# Editing a nanobody against a RelE/ParE family toxin

The target is a type II toxin-antitoxin system RelE/ParE family toxin from Flavobacterium.

Target sequence: MRKVVISKRATYELEDLFDFLDYKWSIDIRKKVAQKLNKNIEKIRLNPELFPKSTVRNTRKCVVSKQISLYYDFDEKNLNILRIFDTRQDPNKIKKIE

Starting nanobody, numbered sequentially along the chain: QVQLVESGGGLVQAGGSLRLSCTASGYTLSNYNLAWYRQAPGKERELVAAIRAGGSTNYADSVKGRFTISRDNTKNTVSLQMDSLKPEDTAVYYCNALKRLPGSFNDLEFWGQGTQVTVSS

A model of the two together, with the target as the first chain:
Amino acid sequence: MRKVVISKRATYELEDLFDFLDYKWSIDIRKKVAQKLNKNIEKIRLNPELFPKSTVRNTRKCVVSKQISLYYDFDEKNLNILRIFDTRQDPNKIKKIE
Amino acid sequence: QVQLVESGGGLVQAGGSLRLSCTASGYTLSNYNLAWYRQAPGKERELVAAIRAGGSTNYADSVKGRFTISRDNTKNTVSLQMDSLKPEDTAVYYCNALKRLPGSFNDLEFWGQGTQVTVSS
């Protein structure tokens, strides 16, 4: 079973996302988003080919909600969570990944 | 057993200042992300300011330029300096400590009991 590895960059992006949710929305919403993120990570850990590859690199995009996506890759041993984006924060960062 | 204890709340006139302090017992805070939240009557608890283990800070837009979060790992404390206070800053303020668990988005999270801040006009 693959080990989930969350990159330093994805960790920072998660902290910013959760701060944003706790400020603009609520702690309850942040907890629901965290649950949805964990559920989707488990889904792609068990079936990492579920989502198609990016056109420009060997990464895949897991759509968590209308606004939130995970970007990941994997090998035999690891599922690597590379980025976490919320389109409400910075749509230009999404262009750079793809 | 981790306990977070806030102090420094009270009644202050608009335009005044208060300094909140939060101290942990039972473990060190150095590896935790620390934050202050607040809850006014009838409203949900909201983030006011955060300071990460690495030292970076984040502030709610409503308090930027007026509030300053800081940490002192040797005293095992996090503080919130609140300047230019407004009546809308009236709330119970809560200390929060959070540590990300490896390999997931789950957190080890602790809350203080809160301290009342009341800003009169």

Every structure and binding outcome here is a computed prediction, and nothing has been measured.

## CDR1 and CDR2 at the acidic helix

Given N58S, the first candidate is expected to bind far more weakly than the starting design, which serves as the initial reference. In CDR2, the binder's N58 hydrogen-bonds to the target's D19. Serine is shorter and may not reach that carboxylate, although the candidate yields no reliable model of the complex in which to check.

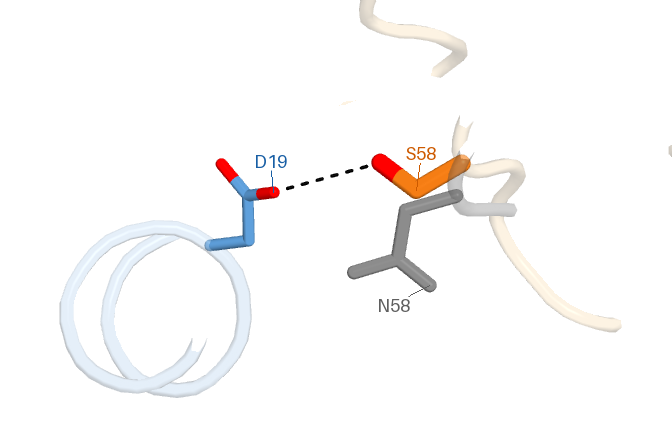
N58S beside target D19, with the old side chain in gray, the new one in orange and target residues in blue. Throughout, dashed lines are the polar contacts of just the one model drawn; a bond that most other predictions lack is treated as absent in the text.

Under N33R, predicted affinity rises sharply. The asparagine in CDR1 hydrogen-bonds to the target's E15, whereas the arginine forms a salt bridge with D19. The target's E15, D16, D19 and D22 make this helical surface strongly acidic, so a long, positively charged side chain plausibly suits it better than a short, neutral one. This candidate becomes the reference.

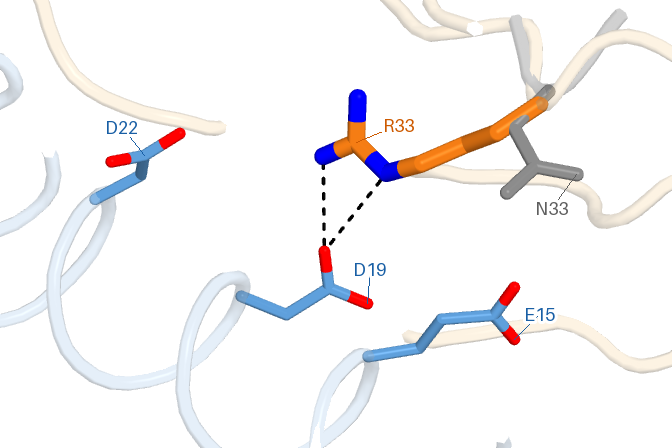
N33R with target residues E15, D19 and D22.

## The CDR3 tip at the target's strands

The modelled grip of the G103A candidate loosens. The binder's G103, in CDR3, grazes the target's strand residues V4 and I6, while alanine grazes only V4. Nearby, the binder's S104 gains a backbone hydrogen bond to target N38, but its F105 loses contact with target L70. Even a methyl group seems enough to shift how the loop sits.

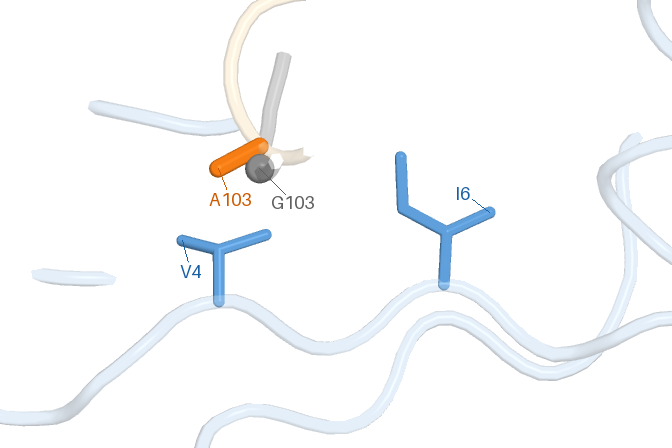
G103A with target residues V4 and I6.

In the G103S candidate, the predicted hold on the target is weaker. Serine rests more fully against the target's V4 than glycine does, yet it loses the light touch on I6. Since both small replacements fare worse, the loop may depend on a backbone shape that glycine adopts most easily. The reference keeps G103.

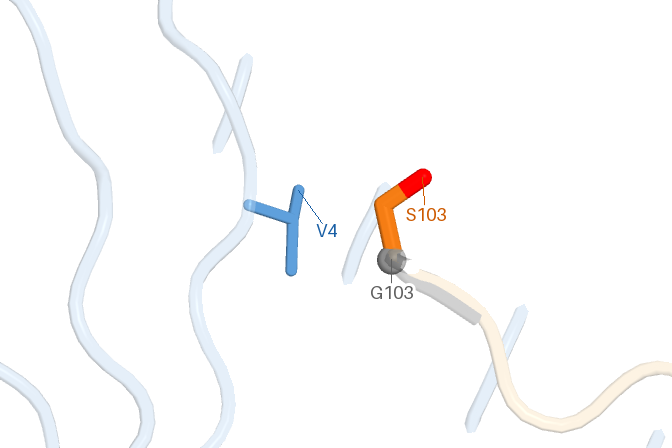
G103S with target residue V4.

## Across CDR2 and CDR3

The next candidate carries A50H/R52Y and is predicted to be a much looser binder than the reference. In CDR2, A50 only brushes the target's D19, while R52 lies against E15 and forms salt bridges with E15, D16 and D19. Tyrosine cannot supply that charge, and histidine may crowd the space beside D19. No dependable binding arrangement emerges, and either edit could be responsible.

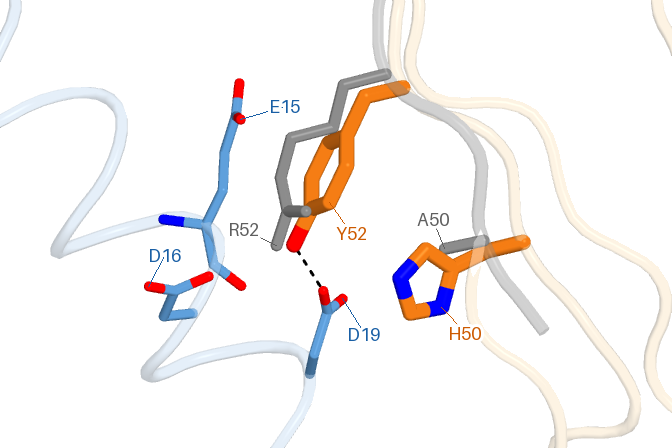
A50H/R52Y with target residues E15, D16 and D19.

With G103K/F105T applied, binding is expected to be greatly reduced. In the reference, the binder's F105 nestles among the target's I6, L14, L37, N38, I41, L70 and I84, a largely hydrophobic pocket between helices and strands. Threonine would leave much of it empty, and lysine at 103 would bring a charge toward nonpolar V4 and I6. Both explanations are tentative, as the candidate cannot be placed on the target with confidence.

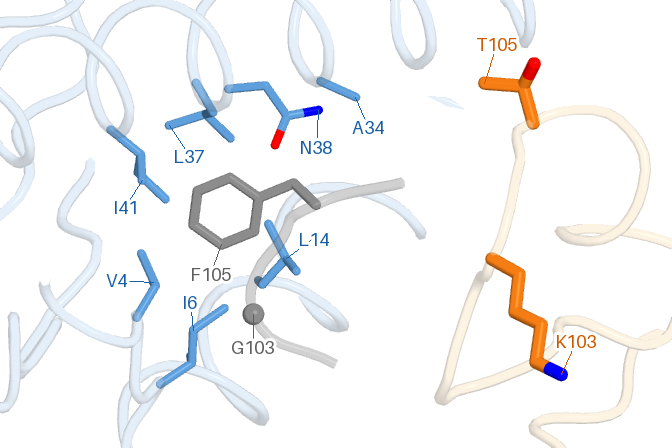
G103K/F105T laid onto the reference pose, with target residues V4, I6, L14, A34, L37, N38 and I41.

Given N58H/G103L, the candidate is predicted to fall far short of the reference. Histidine leans on the target's D19 without asparagine's hydrogen bond, and leucine settles against target V4. The binder's framework residue L47 loses its backbone hydrogen bond to target D22, while F105 parts from target I6 and L70. The larger side chains appear to unsettle both regions, though their separate effects are unknown.

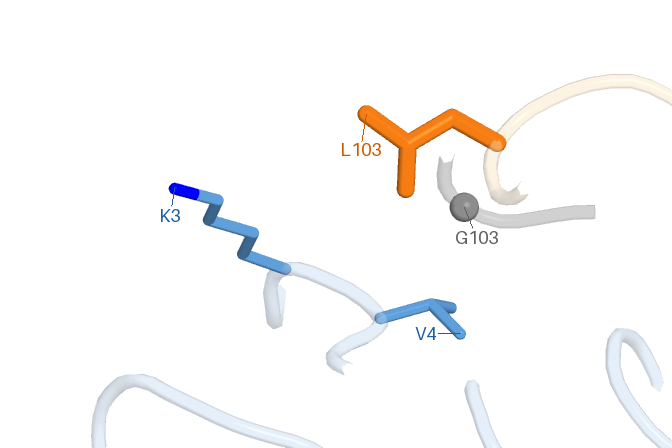
The G103L edit with target residues K3 and V4.

Under F105H/E109W, computed affinity drops steeply. Histidine offers a smaller, more polar ring to the pocket that F105 fills. Tryptophan removes the salt bridge between the binder's E109, also in CDR3, and the target's R30. Either change could be costly, and the prediction is too uncertain to show what contacts remain.

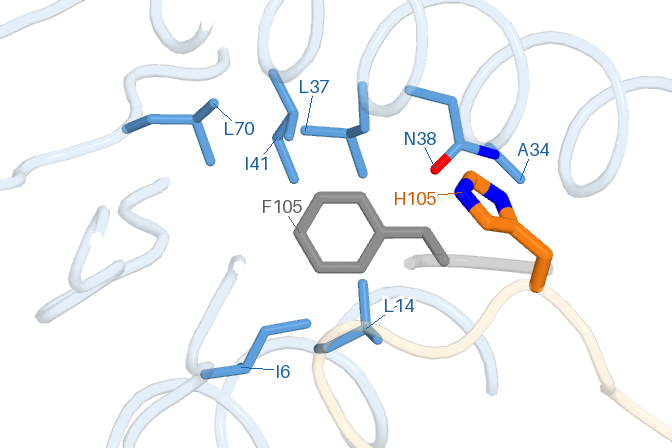
The F105H edit laid onto the reference pose, with target residues I6, L14, A34, L37, N38, I41 and L70.

The predicted grip of the R52S/G103A candidate loosens greatly, and no trustworthy complex is found. Serine has neither the reach nor the charge to replace R52's salt bridges with the target's E15, D16 and D19. G103A alone causes a smaller setback, so losing the arginine probably adds to the damage.

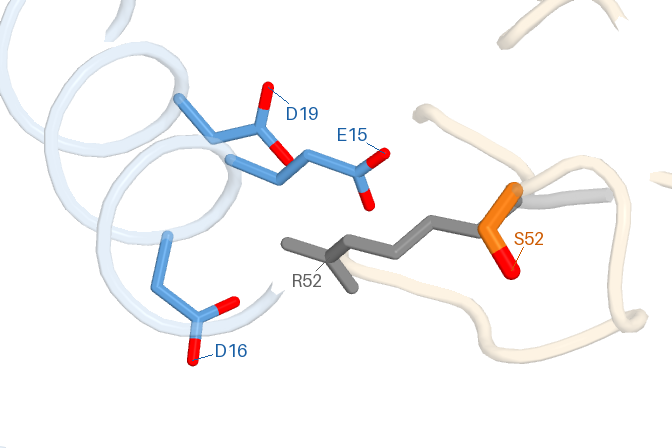
The R52S edit with target residues E15, D16 and D19.

In the S104T candidate, the modelled hold on the target is essentially unchanged. Serine and threonine at this CDR3 position both make only glancing contact with the target's I6 and N38. The extra methyl group seems to be tolerated without finding anything useful to do, and the reference stays as it is.

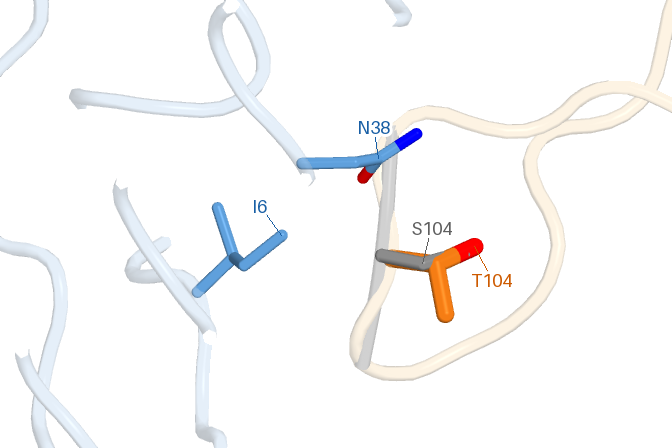
S104T with target residues I6 and N38.

## The residues around the target's D19

The candidate with A50I/N58D is expected to be a looser binder than the reference. Isoleucine presses on the target's D19 more than alanine does, but aspartate at 58 loses the hydrogen bond and makes no lasting contact, perhaps repelled by the like charge.

The neighbors adjust too. The binder's R33 gains a salt bridge to target D22, and its D61 gains a hydrogen bond to target Y23. However, the binder's L47 loses its contact with D19 and its backbone bond to D22, and R52 no longer lies against E15. The new contacts apparently fail to cover the losses, and neither edit can be singled out.

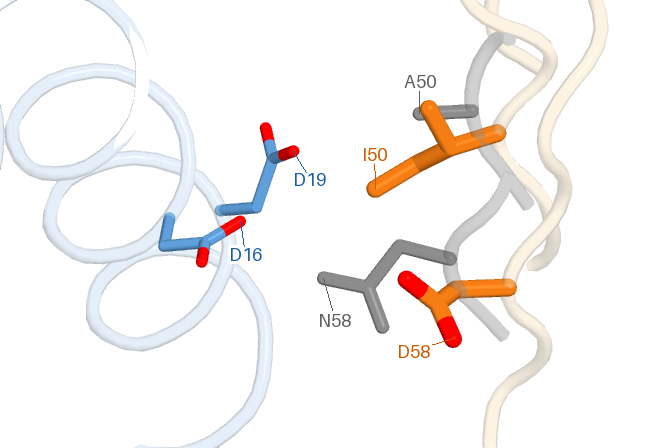
A50I/N58D with target residues D16 and D19.

With R33F applied, predicted binding is greatly reduced. Phenylalanine has bulk but no charge, so it cannot keep the salt bridge to the target's D19, and the candidate has no convincing docked position. This suggests that arginine's advantage over the original asparagine comes from more than size.

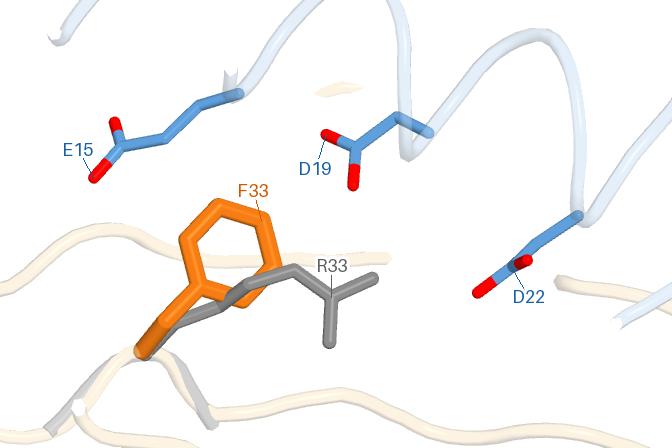
R33F laid onto the reference pose, with target residues E15, D19 and D22.

## CDR3 along the target's helices

Given F105Y, the candidate is expected to bind less well than the reference. Phenylalanine fills the hydrophobic pocket and makes a backbone hydrogen bond to the target's N38, whereas tyrosine merely skims N38. The binder's N106 also loses its own hydrogen bond to that residue. The pocket likely has no room or polar partner for the added hydroxyl.

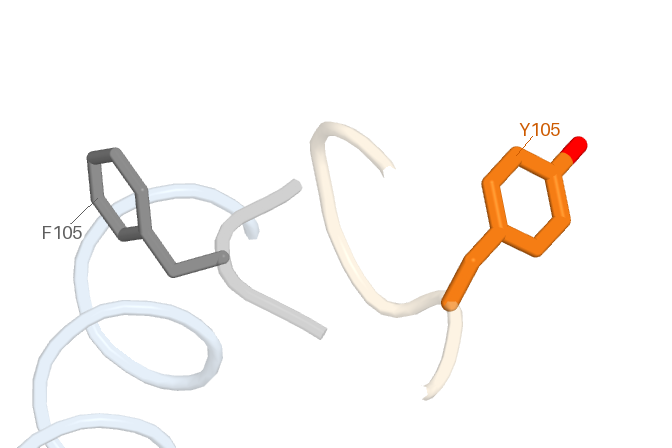
F105Y, with the reference binder laid onto the new pose and no target residue near enough to draw.

Under L98M, modelled affinity hardly moves. Leucine at this CDR3 position only brushes the target's R30, and methionine does the same. Trading one nonpolar side chain for another seems to offer nothing to the charged surface nearby, so the edit is not kept.

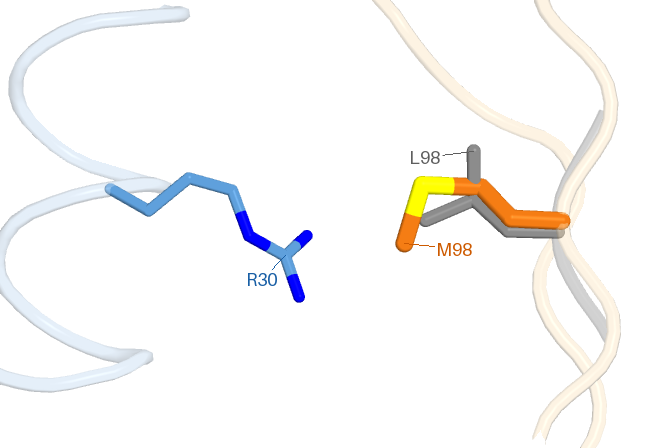
L98M with target residue R30.

The predicted grip of the L98R/S104T candidate tightens. Where leucine makes only a light contact, arginine forms salt bridges with the target's D19 and D22. It also lies against target R30, a close approach of like charges that the neighboring acids apparently outweigh.

T104 still just grazes the target's I6 and N38. Because S104T alone makes no clear difference, the gain most likely comes from L98R. Both edits are carried into the new reference.

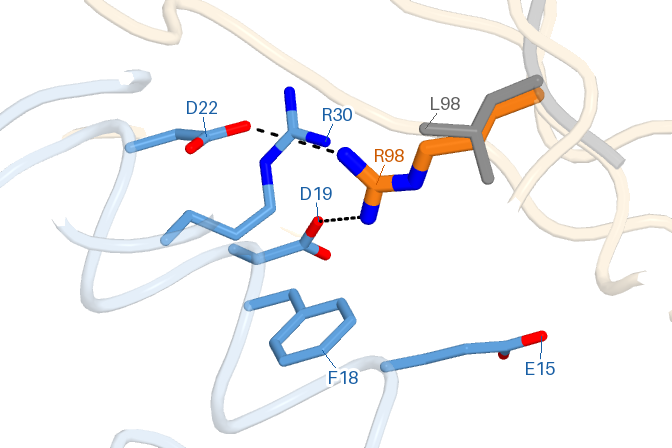
The L98R edit with target residues E15, F18, D19, D22 and R30.

## The CDR1 and CDR2 positions

In the candidate that applies R33F to this new reference, the computed hold on the target is much weaker. The ring sits against the target's D19, but the salt bridge from position 33 is gone. The binder's R98 evidently does not make R33 redundant, even though both reach D19 in the reference.

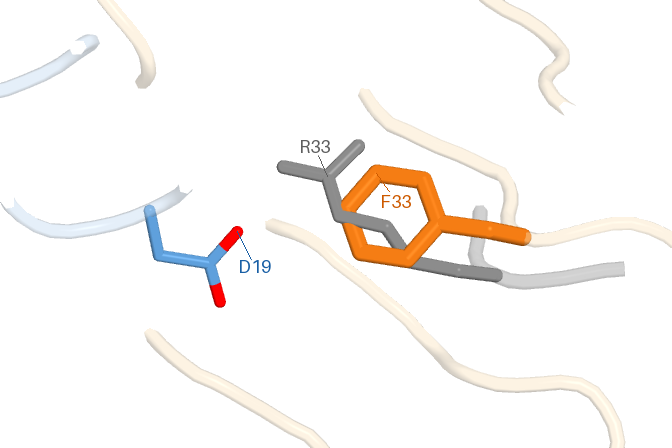
R33F with target residue D19.

The Y59I candidate is predicted to bind about as tightly as the reference. Neither tyrosine nor isoleucine at this CDR2 position keeps a consistent contact with the target, which fits the lack of effect. The reference retains Y59.

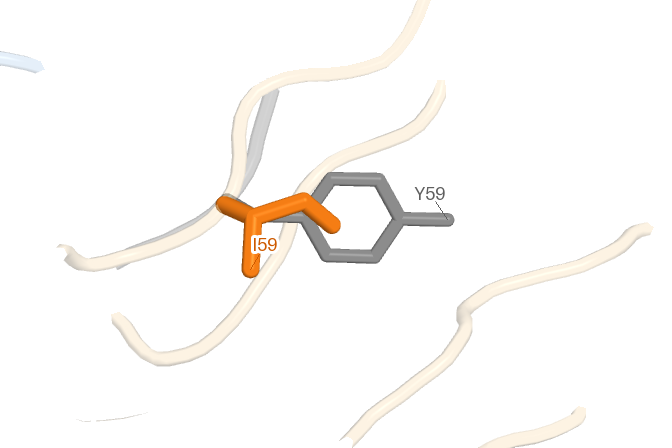
Y59I, with no target residue near enough to draw.

## The complete interface

The best design overall is N33R/L98R/S104T. It is predicted to bind far better than the starting nanobody, and its modelled interface is moderately confident.

Final sequence: QVQLVESGGGLVQAGGSLRLSCTASGYTLSNYRLAWYRQAPGKERELVAAIRAGGSTNYADSVKGRFTISRDNTKNTVSLQMDSLKPEDTAVYYCNARKRLPGTFNDLEFWGQGTQVTVSS

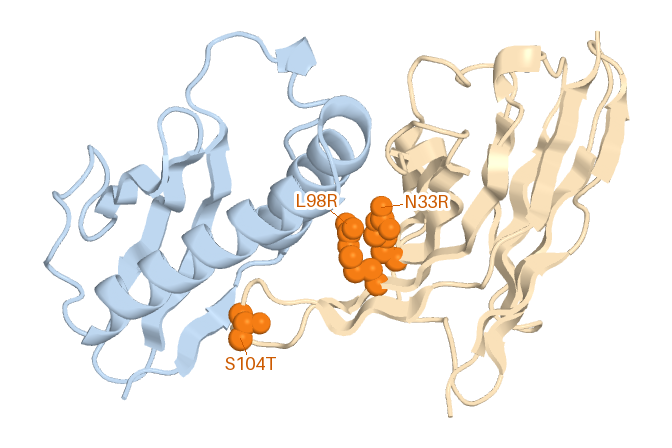
The final complex, with the target in pale blue, the binder in pale orange and the side chains that differ from the start as orange spheres.

The predictions favor long, positively charged side chains facing the target's acidic helix. The binder's R33, R52 and R98 converge on target D19, with R52 also reaching E15 and D16, and R98 reaching D22. The neutral amide of the binder's N58 adds a hydrogen bond to D19. Every candidate that replaces R33, R52 or N58 fares worse, as do both that enlarge A50, although many of these carry a second edit.

In CDR3, the predictions favor phenylalanine at 105 for the target's hydrophobic pocket and glycine at 103 beside the strands. Position 104 accepts serine or threonine, and CDR2 position 59 accepts tyrosine or isoleucine.

Other binder contacts are present from the start, with their individual value untested. Framework residues Y37, R45, L47, A60, D61 and W111 cover the target's D22, Y23 and I27. In CDR3, R100 rests on target L14, N106 hydrogen-bonds to target N38, and E109 pairs with target R30.

The changes to avoid, by these predictions, are removing positive charge from the acidic helix, placing an acid beside the target's D19, adding a side chain at binder position 103, and putting a polar group into the pocket that holds F105.